Mutating a minibinder against a DUF7673 protein

The target is a DUF7673 domain-containing protein from Gammaproteobacteria.

Target sequence: METEISTAIRGQISEAEVICSELSVTVGEYHQAIEALWTHAMAETGERRPASLVLLGAYDPPNWAITFSDLASLDYKLLKAALVVLRGRLVLGIEPHTMMRNGSNRLRQLMEEVFSCYTQATQ

Starting binder sequence: NPSEELEKMIELAQPFIKLAEKSLEKNPGDVELKKALAALKKAVEAGDEDAIMKGMIKVFNILKRQ

Computed backbone of the complex, before any changes:
């Protein structure tokens, strides 16, 4: 619990410093969240692929918009991972596939699943 | 194996190239698609996996909207 004396001694903590702390993410946290979200994304079937679409949006934000529906479709554990991925992408500026072993190949496989109707390959 | 991975990426790009070419036959004035297709083909010729993947996403979104 912060007291009036503690606040006076330390001076005024800037709002920007508090906000930056809440947005912070380590490379290790980002990596772990990507792997967790990726594992679920590769298990997605059918039309509903929210984890896959979040990863695509983190990969190429100018050309793929993540929707609120995608995020809202994730269970709590996966939503936490997705939010870490969003922070990592936005704050660290690191593309998610570079955080994974064989990331380009894994991303290609994800794209095959998401875009199956356009590849005219199996789904 | 990096060369096998690149070959698979190039194979994945082919349906997008063909669909974009068919769309341009019907709509030759679609400058946005023409530019996106050219960029994708250039990425394929260069063997640039990242550019190929981003090019495919761009072509896909243009085709989906139209």

All structures and binding effects described here are predicted by computation, not measured at the bench.

1. After K8A+E49Q, the predicted affinity for the target is far lower. Alanine in the binder's helix 1 removes a positive charge beside target R108 while still touching it, and binder position 49, in helix 3, only grazes target S104 either way. Binder I57 loses contact with target F115, but the contacts do not readily explain so large a drop. The starting sequence remains the working design.

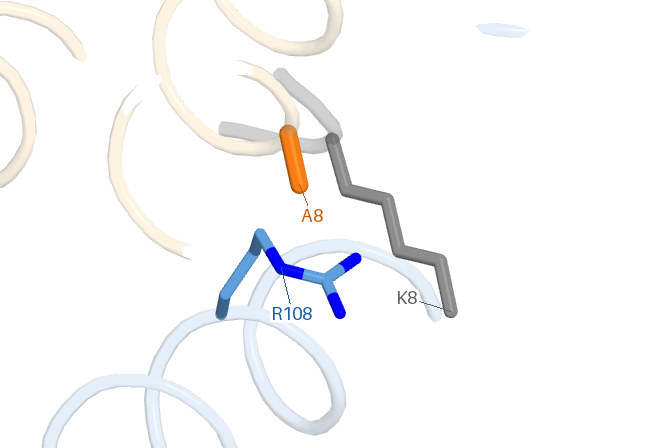
K8A beside target R108, with the old side chain in gray, the new one in orange and the target in blue. Throughout, dashed lines are the polar contacts of just the one model drawn; the discussion ignores those that don't recur across predictions.

2. Next comes F60W, which probably binds more loosely than the working design, according to the prediction. Both rings lie against target W64, F115 and Y118 from helix 3. The larger indole finds no new partner, though the contacts give no clear reason for a loss. The mutation is set aside.

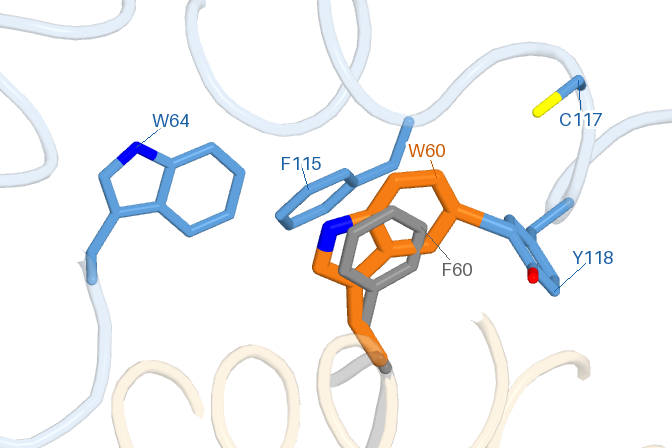
F60W with target W64, F115, C117 and Y118.

3. The L12P+N61L mutant is expected to bind far less avidly than the working design and is dropped. Beforehand, binder L12 rests on target E112 and binder N61 hydrogen-bonds to the backbone of target N63; afterwards, the binder cannot be placed reliably. Proline lacks a backbone NH and may distort helix 1, while leucine's side chain cannot hydrogen-bond. Either change could contribute.

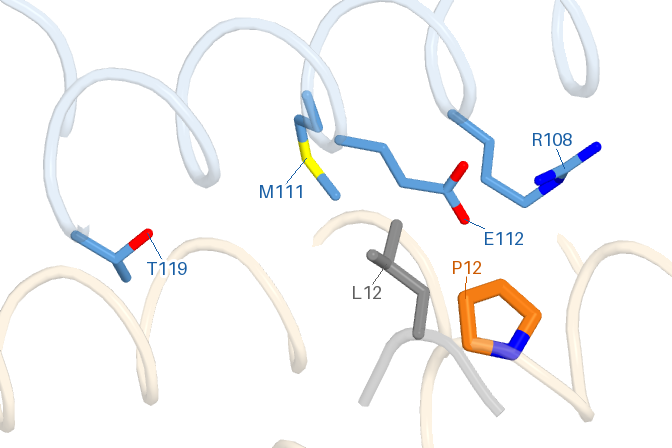
L12P with target R108, M111, E112 and T119.

4. In this binder, S3A is predicted to leave binding essentially unchanged. Neither serine nor alanine makes a lasting contact with the target from this spot at the start of helix 1, so the hydroxyl presumably matters little. The working design keeps S3.

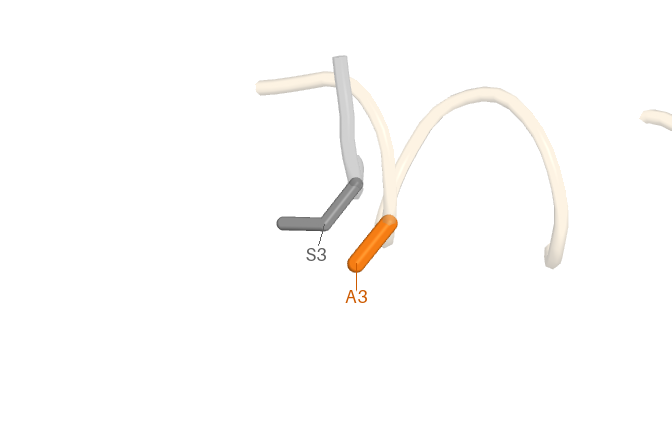
S3A, with no target residue near enough to draw.

5. After K8L+L19H, the computed affinity is much lower, and neither helix 1 mutation is kept. Binder L8 still touches target R108, without the like charge, while position 19 trades target Y118 for F115 and T119. Binder F60 gains target V114, but binder P15, M56 and I57 lose target T119, M111 and N63, respectively. This rearrangement may be the cost, though it cannot be assigned to one mutation.

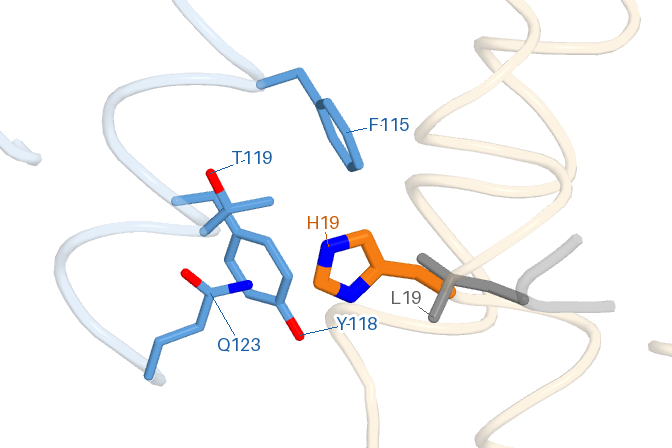
L19H with target F115, Y118, T119 and Q123.

6. For I57E, the prediction is far looser binding than the working design. Binder I57, in helix 3, nestles among target Y59, N63, W64, M111 and F115, whereas the glutamate mutant has no dependable bound arrangement. Burying a charge among these mostly nonpolar groups is probably costly, because it must shed water without gaining an oppositely charged partner. The mutant is discarded.

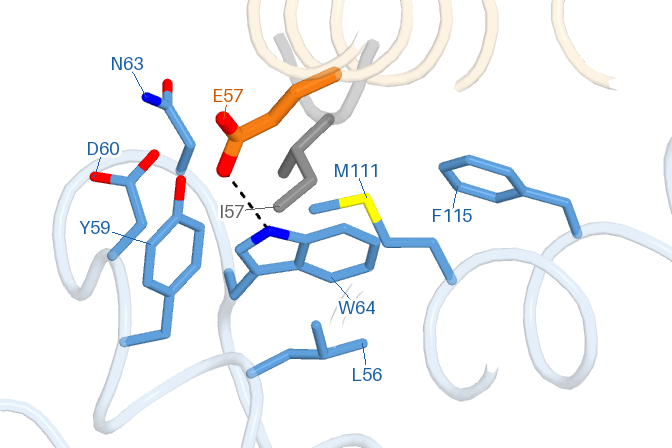
I57E among target residues including Y59, N63, W64, M111 and F115.

7. The I57S mutant is predicted to bind more avidly and becomes the working design. Serine gives up isoleucine's contacts with target Y59, M111 and F115, but stays against N63 and W64 and adds a hydrogen bond to W64. Binder L12 and M56 now reach target F115, with M56 leaving target M111. The new bond, the repacking or relief from an awkwardly shaped isoleucine could each help.

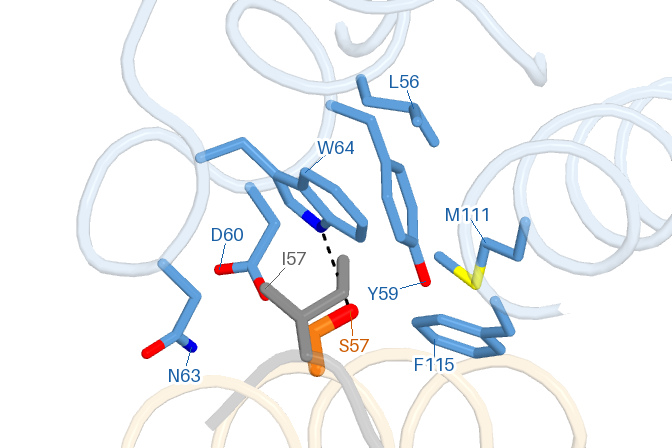
I57S among target residues including Y59, N63, W64, M111 and F115.

8. In this binder, M9D reduces predicted binding, so M9 stays. Methionine in helix 1 lies against target R108; aspartate forms a salt bridge with it, as binder E5 and E49 now do too. Meanwhile, binder D50 loses its backbone hydrogen bond with target Y59, and binder P15 and M53 leave target T119 and S104. Salt bridges compete with water, and these may not repay what is lost.

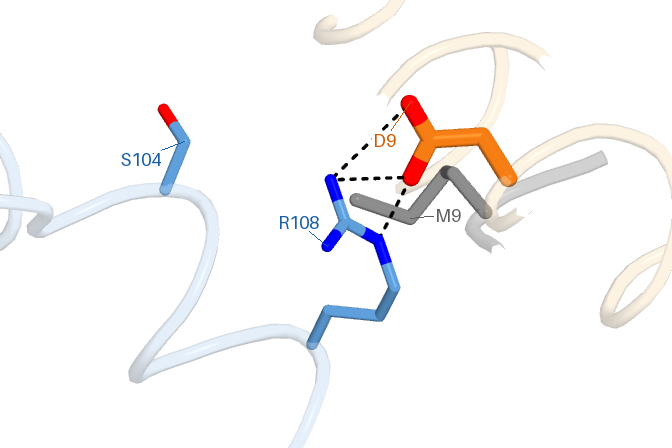
M9D with target S104 and R108.

9. After L12V, the modelled affinity is lower. Binder L12 spans target E112 and F115, whereas valine touches R108 and E112. Farther along helix 1, binder P15 loses target T119, and binder L19 loses target Y118 and T122. Valine is shorter and less comfortable in a helix, which may keep this stretch from seating well. Leucine is retained.

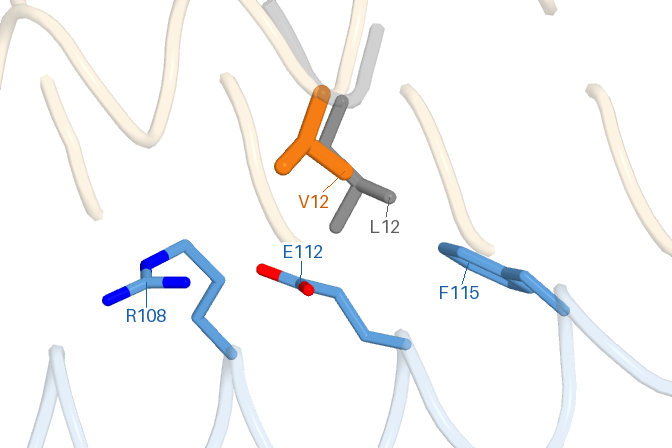
L12V with target R108, E112 and F115.

10. With S57L, predicted binding is probably indistinguishable from that of the working design, which keeps S57. Leucine gives up the hydrogen bond to target W64 and fits against Y59, D60, W64, M111 and F115. Nonpolar packing seems able to stand in for that bond. Small size alone therefore cannot explain serine's advantage over isoleucine, whose branching next to the backbone may be the drawback.

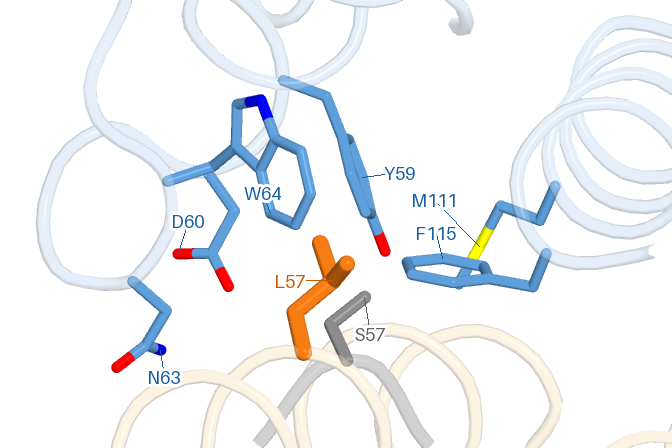
S57L with target Y59, D60, N63, W64, M111 and F115.

11. The F60T mutant is expected to bind less avidly than the working design. Binder F60 covers target W64, V114, F115 and Y118, while threonine reaches only F115 and Y118. Binder L12, F16 and L19 also shed contacts. A small polar side chain probably covers too little of this largely aromatic patch, and the mutation is not kept.

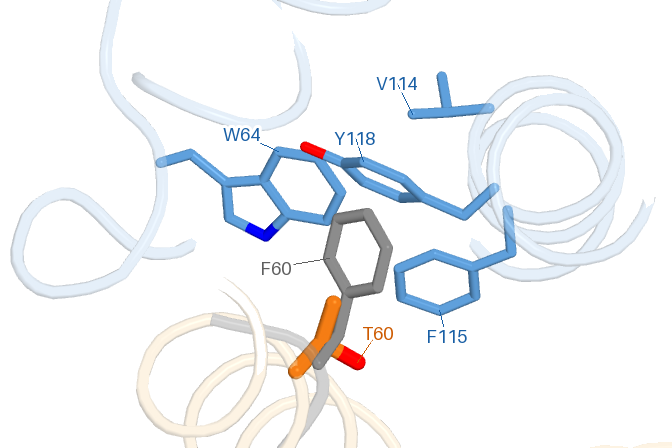
F60T with target W64, V114, F115 and Y118.

12. In this binder, P15R boosts predicted binding and joins the working design. Proline touches target T119, whereas arginine makes a salt bridge with target E112, lies along F115 and hydrogen-bonds to S116. Nearby packing shifts, and binder L63 gains a backbone hydrogen bond to target Y118. Arginine's long stem and charged tip appear to suit this mixed surface; removing proline may also steady helix 1.

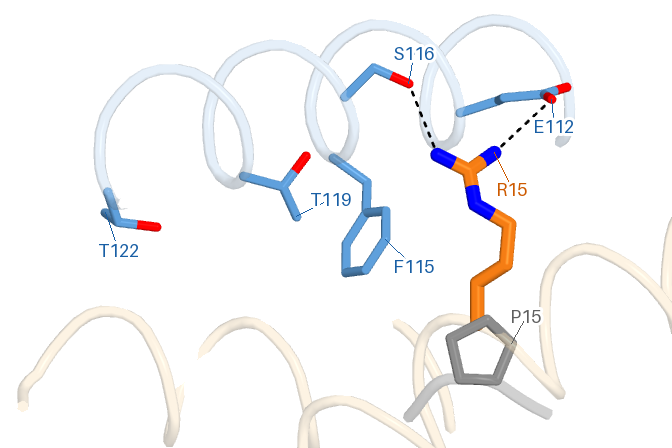
P15R with target E112, F115, S116, T119 and T122.

13. After S57I+K64R, the predicted affinity is far lower, and the pair is dropped. Isoleucine regains target Y59 and M111 but forfeits serine's hydrogen bond to W64, while binder position 64 touches target Y118 with either side chain. Binder R15 also loses its bond to target S116. The result agrees with the earlier preference for serine over isoleucine, although K64R may share responsibility.

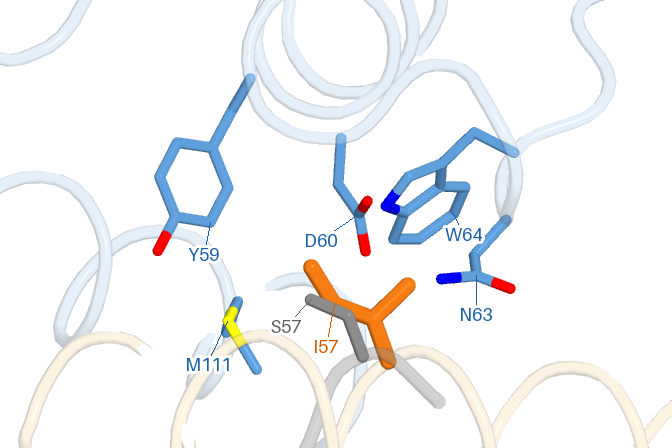
S57I with target Y59, D60, N63, W64 and M111.

14. For K54H+N61Q, the computed result is probably no different from the working design. Binder position 54, in helix 3, exchanges a salt bridge with target E95 and a contact with D60 for a hydrogen bond to Y59. Binder Q61 still touches target N63 but lacks asparagine's hydrogen bond. These changes may offset one another, or each may matter little. Neither is carried forward.

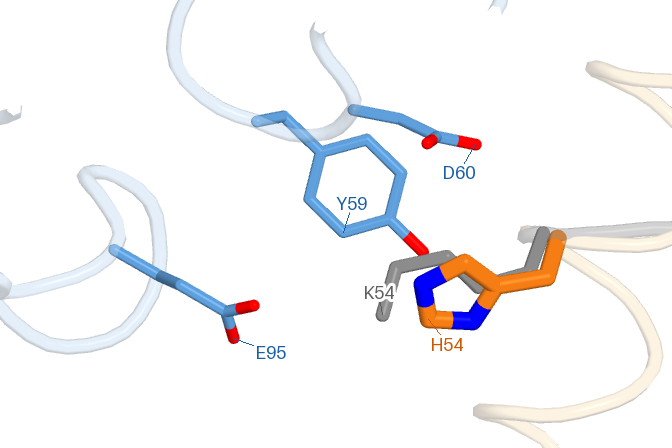
K54H with target Y59, D60 and E95.

15. The M53L+F60W mutant is predicted to bind more avidly, and both helix 3 mutations enter the working design. Leucine keeps methionine's contacts with target Y59, S104 and M111 and adds L107, plausibly fitting that mostly nonpolar site more snugly. Tryptophan has the same partners as phenylalanine. F60W alone is unfavorable in the starting binder, but the background now differs and M53L is not tested alone, so the gain belongs to the pair.

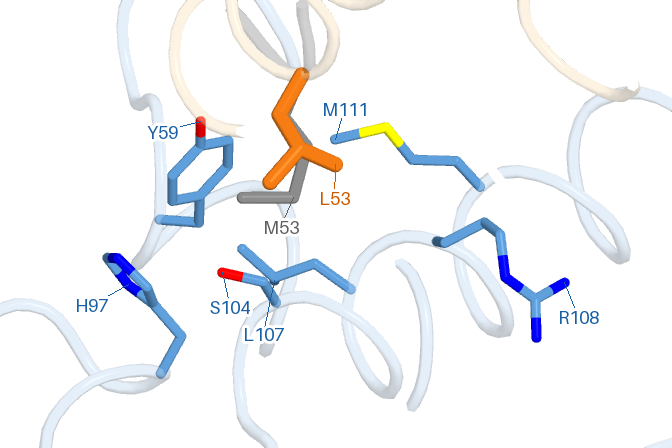
M53L with target Y59, H97, S104, L107, R108 and M111.

16. In this binder, E5N makes no appreciable difference to predicted binding. Both side chains touch target N105 from early in helix 1, and a new hydrogen bond from binder D50 to target S104 brings no evident benefit. The negative charge at binder position 5 seems dispensable, but the working design keeps E5.

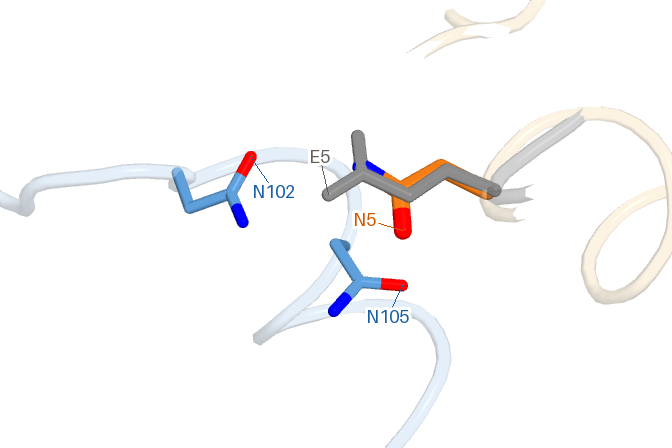
E5N with target N102 and N105.

17. After E5M+L53S, the modelled affinity is much lower, and both mutations are discarded. Binder M5 keeps target N105 and adds N102, while binder S53 retains target Y59 and M111 but loses S104 and L107. Binder L12 shifts from target R108 and M111 to F115, which binder R15 leaves. An underfilled hydrophobic site around position 53 is a plausible cause, though an effect of E5M cannot be excluded.

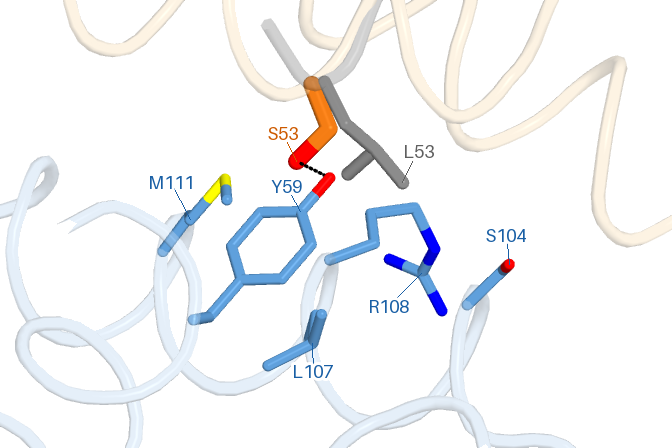
L53S with target Y59, S104, L107, R108 and M111.

18. With N61L, the prediction is binding probably on a par with the working design, so N61 stays. Leucine remains against target N63 without asparagine's hydrogen bond, and binder K54 gains a salt bridge with target D60. The hydrogen bond appears optional. This also points to L12P as the likelier source of trouble in mutant 3, although the backgrounds differ.

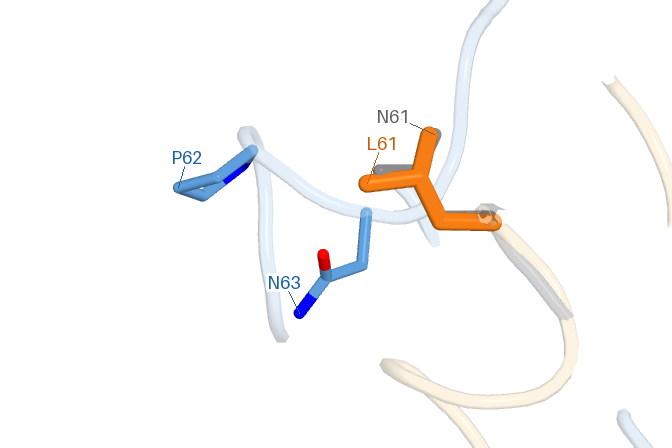
N61L with target P62 and N63.

19. The F16V mutant is expected to bind less avidly than the working design and is not kept. Either side chain touches target F115 from helix 1, but with valine, binder R15 and L19 lose that ring as binder L12 gains it. R15 also loses its hydrogen bond to target S116. Phenylalanine's bulk may help hold its neighbors in position.

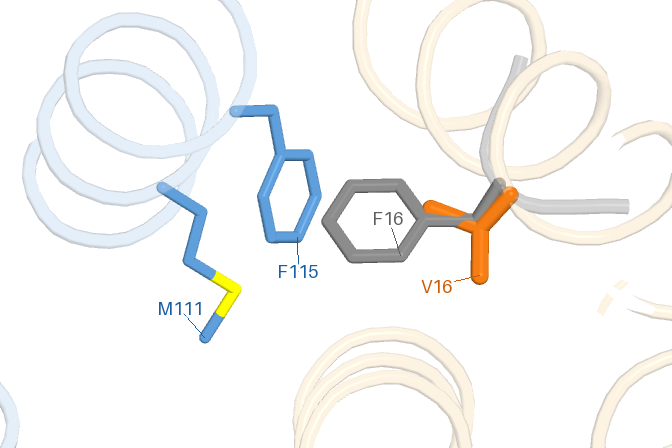
F16V with target M111 and F115.

The best design overall is mutant 15, which carries P15R+M53L+I57S+F60W relative to the start. It is predicted to bind far better than the starting binder, and its interface is modelled with confidence.

Final binder sequence: NPSEELEKMIELAQRFIKLAEKSLEKNPGDVELKKALAALKKAVEAGDEDAILKGMSKVWNILKRQ

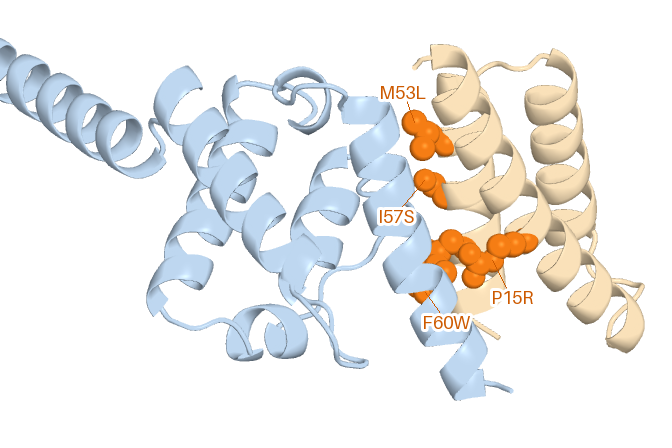
The whole final complex, with the target in pale blue, the binder in pale orange and the side chains that differ from the start as orange spheres.

For this target, the predictions favor a binder whose helices 1 and 3 cover the nonpolar surface formed by target Y59, W64, L107, M111, V114, F115 and Y118. On helix 1, they favor methionine at 9 against target R108, leucine at 12 against target M111 and E112, and phenylalanine at 16 against target F115. Arginine at binder position 15 combines packing with polar bonds to target E112 and S116.

On helix 3, they favor leucine at 53, reaching target L107, together with a large aromatic ring at 60; the gain with tryptophan appears only alongside L53. Binder position 57 accepts either serine, which hydrogen-bonds to target W64, or leucine, which packs instead. Binder positions 3, 5 and 61 tolerate the single mutations tried.

The predictions disfavor glutamate or isoleucine at binder position 57, aspartate at 9, smaller beta-branched side chains at 12, 16 and 60, and proline at 15 and probably at 12. Both pairs that replace binder K8 also fare badly, so the like charge beside target R108 should not be assumed to need fixing. A new polar bond seems to help most when the surrounding nonpolar surface stays covered.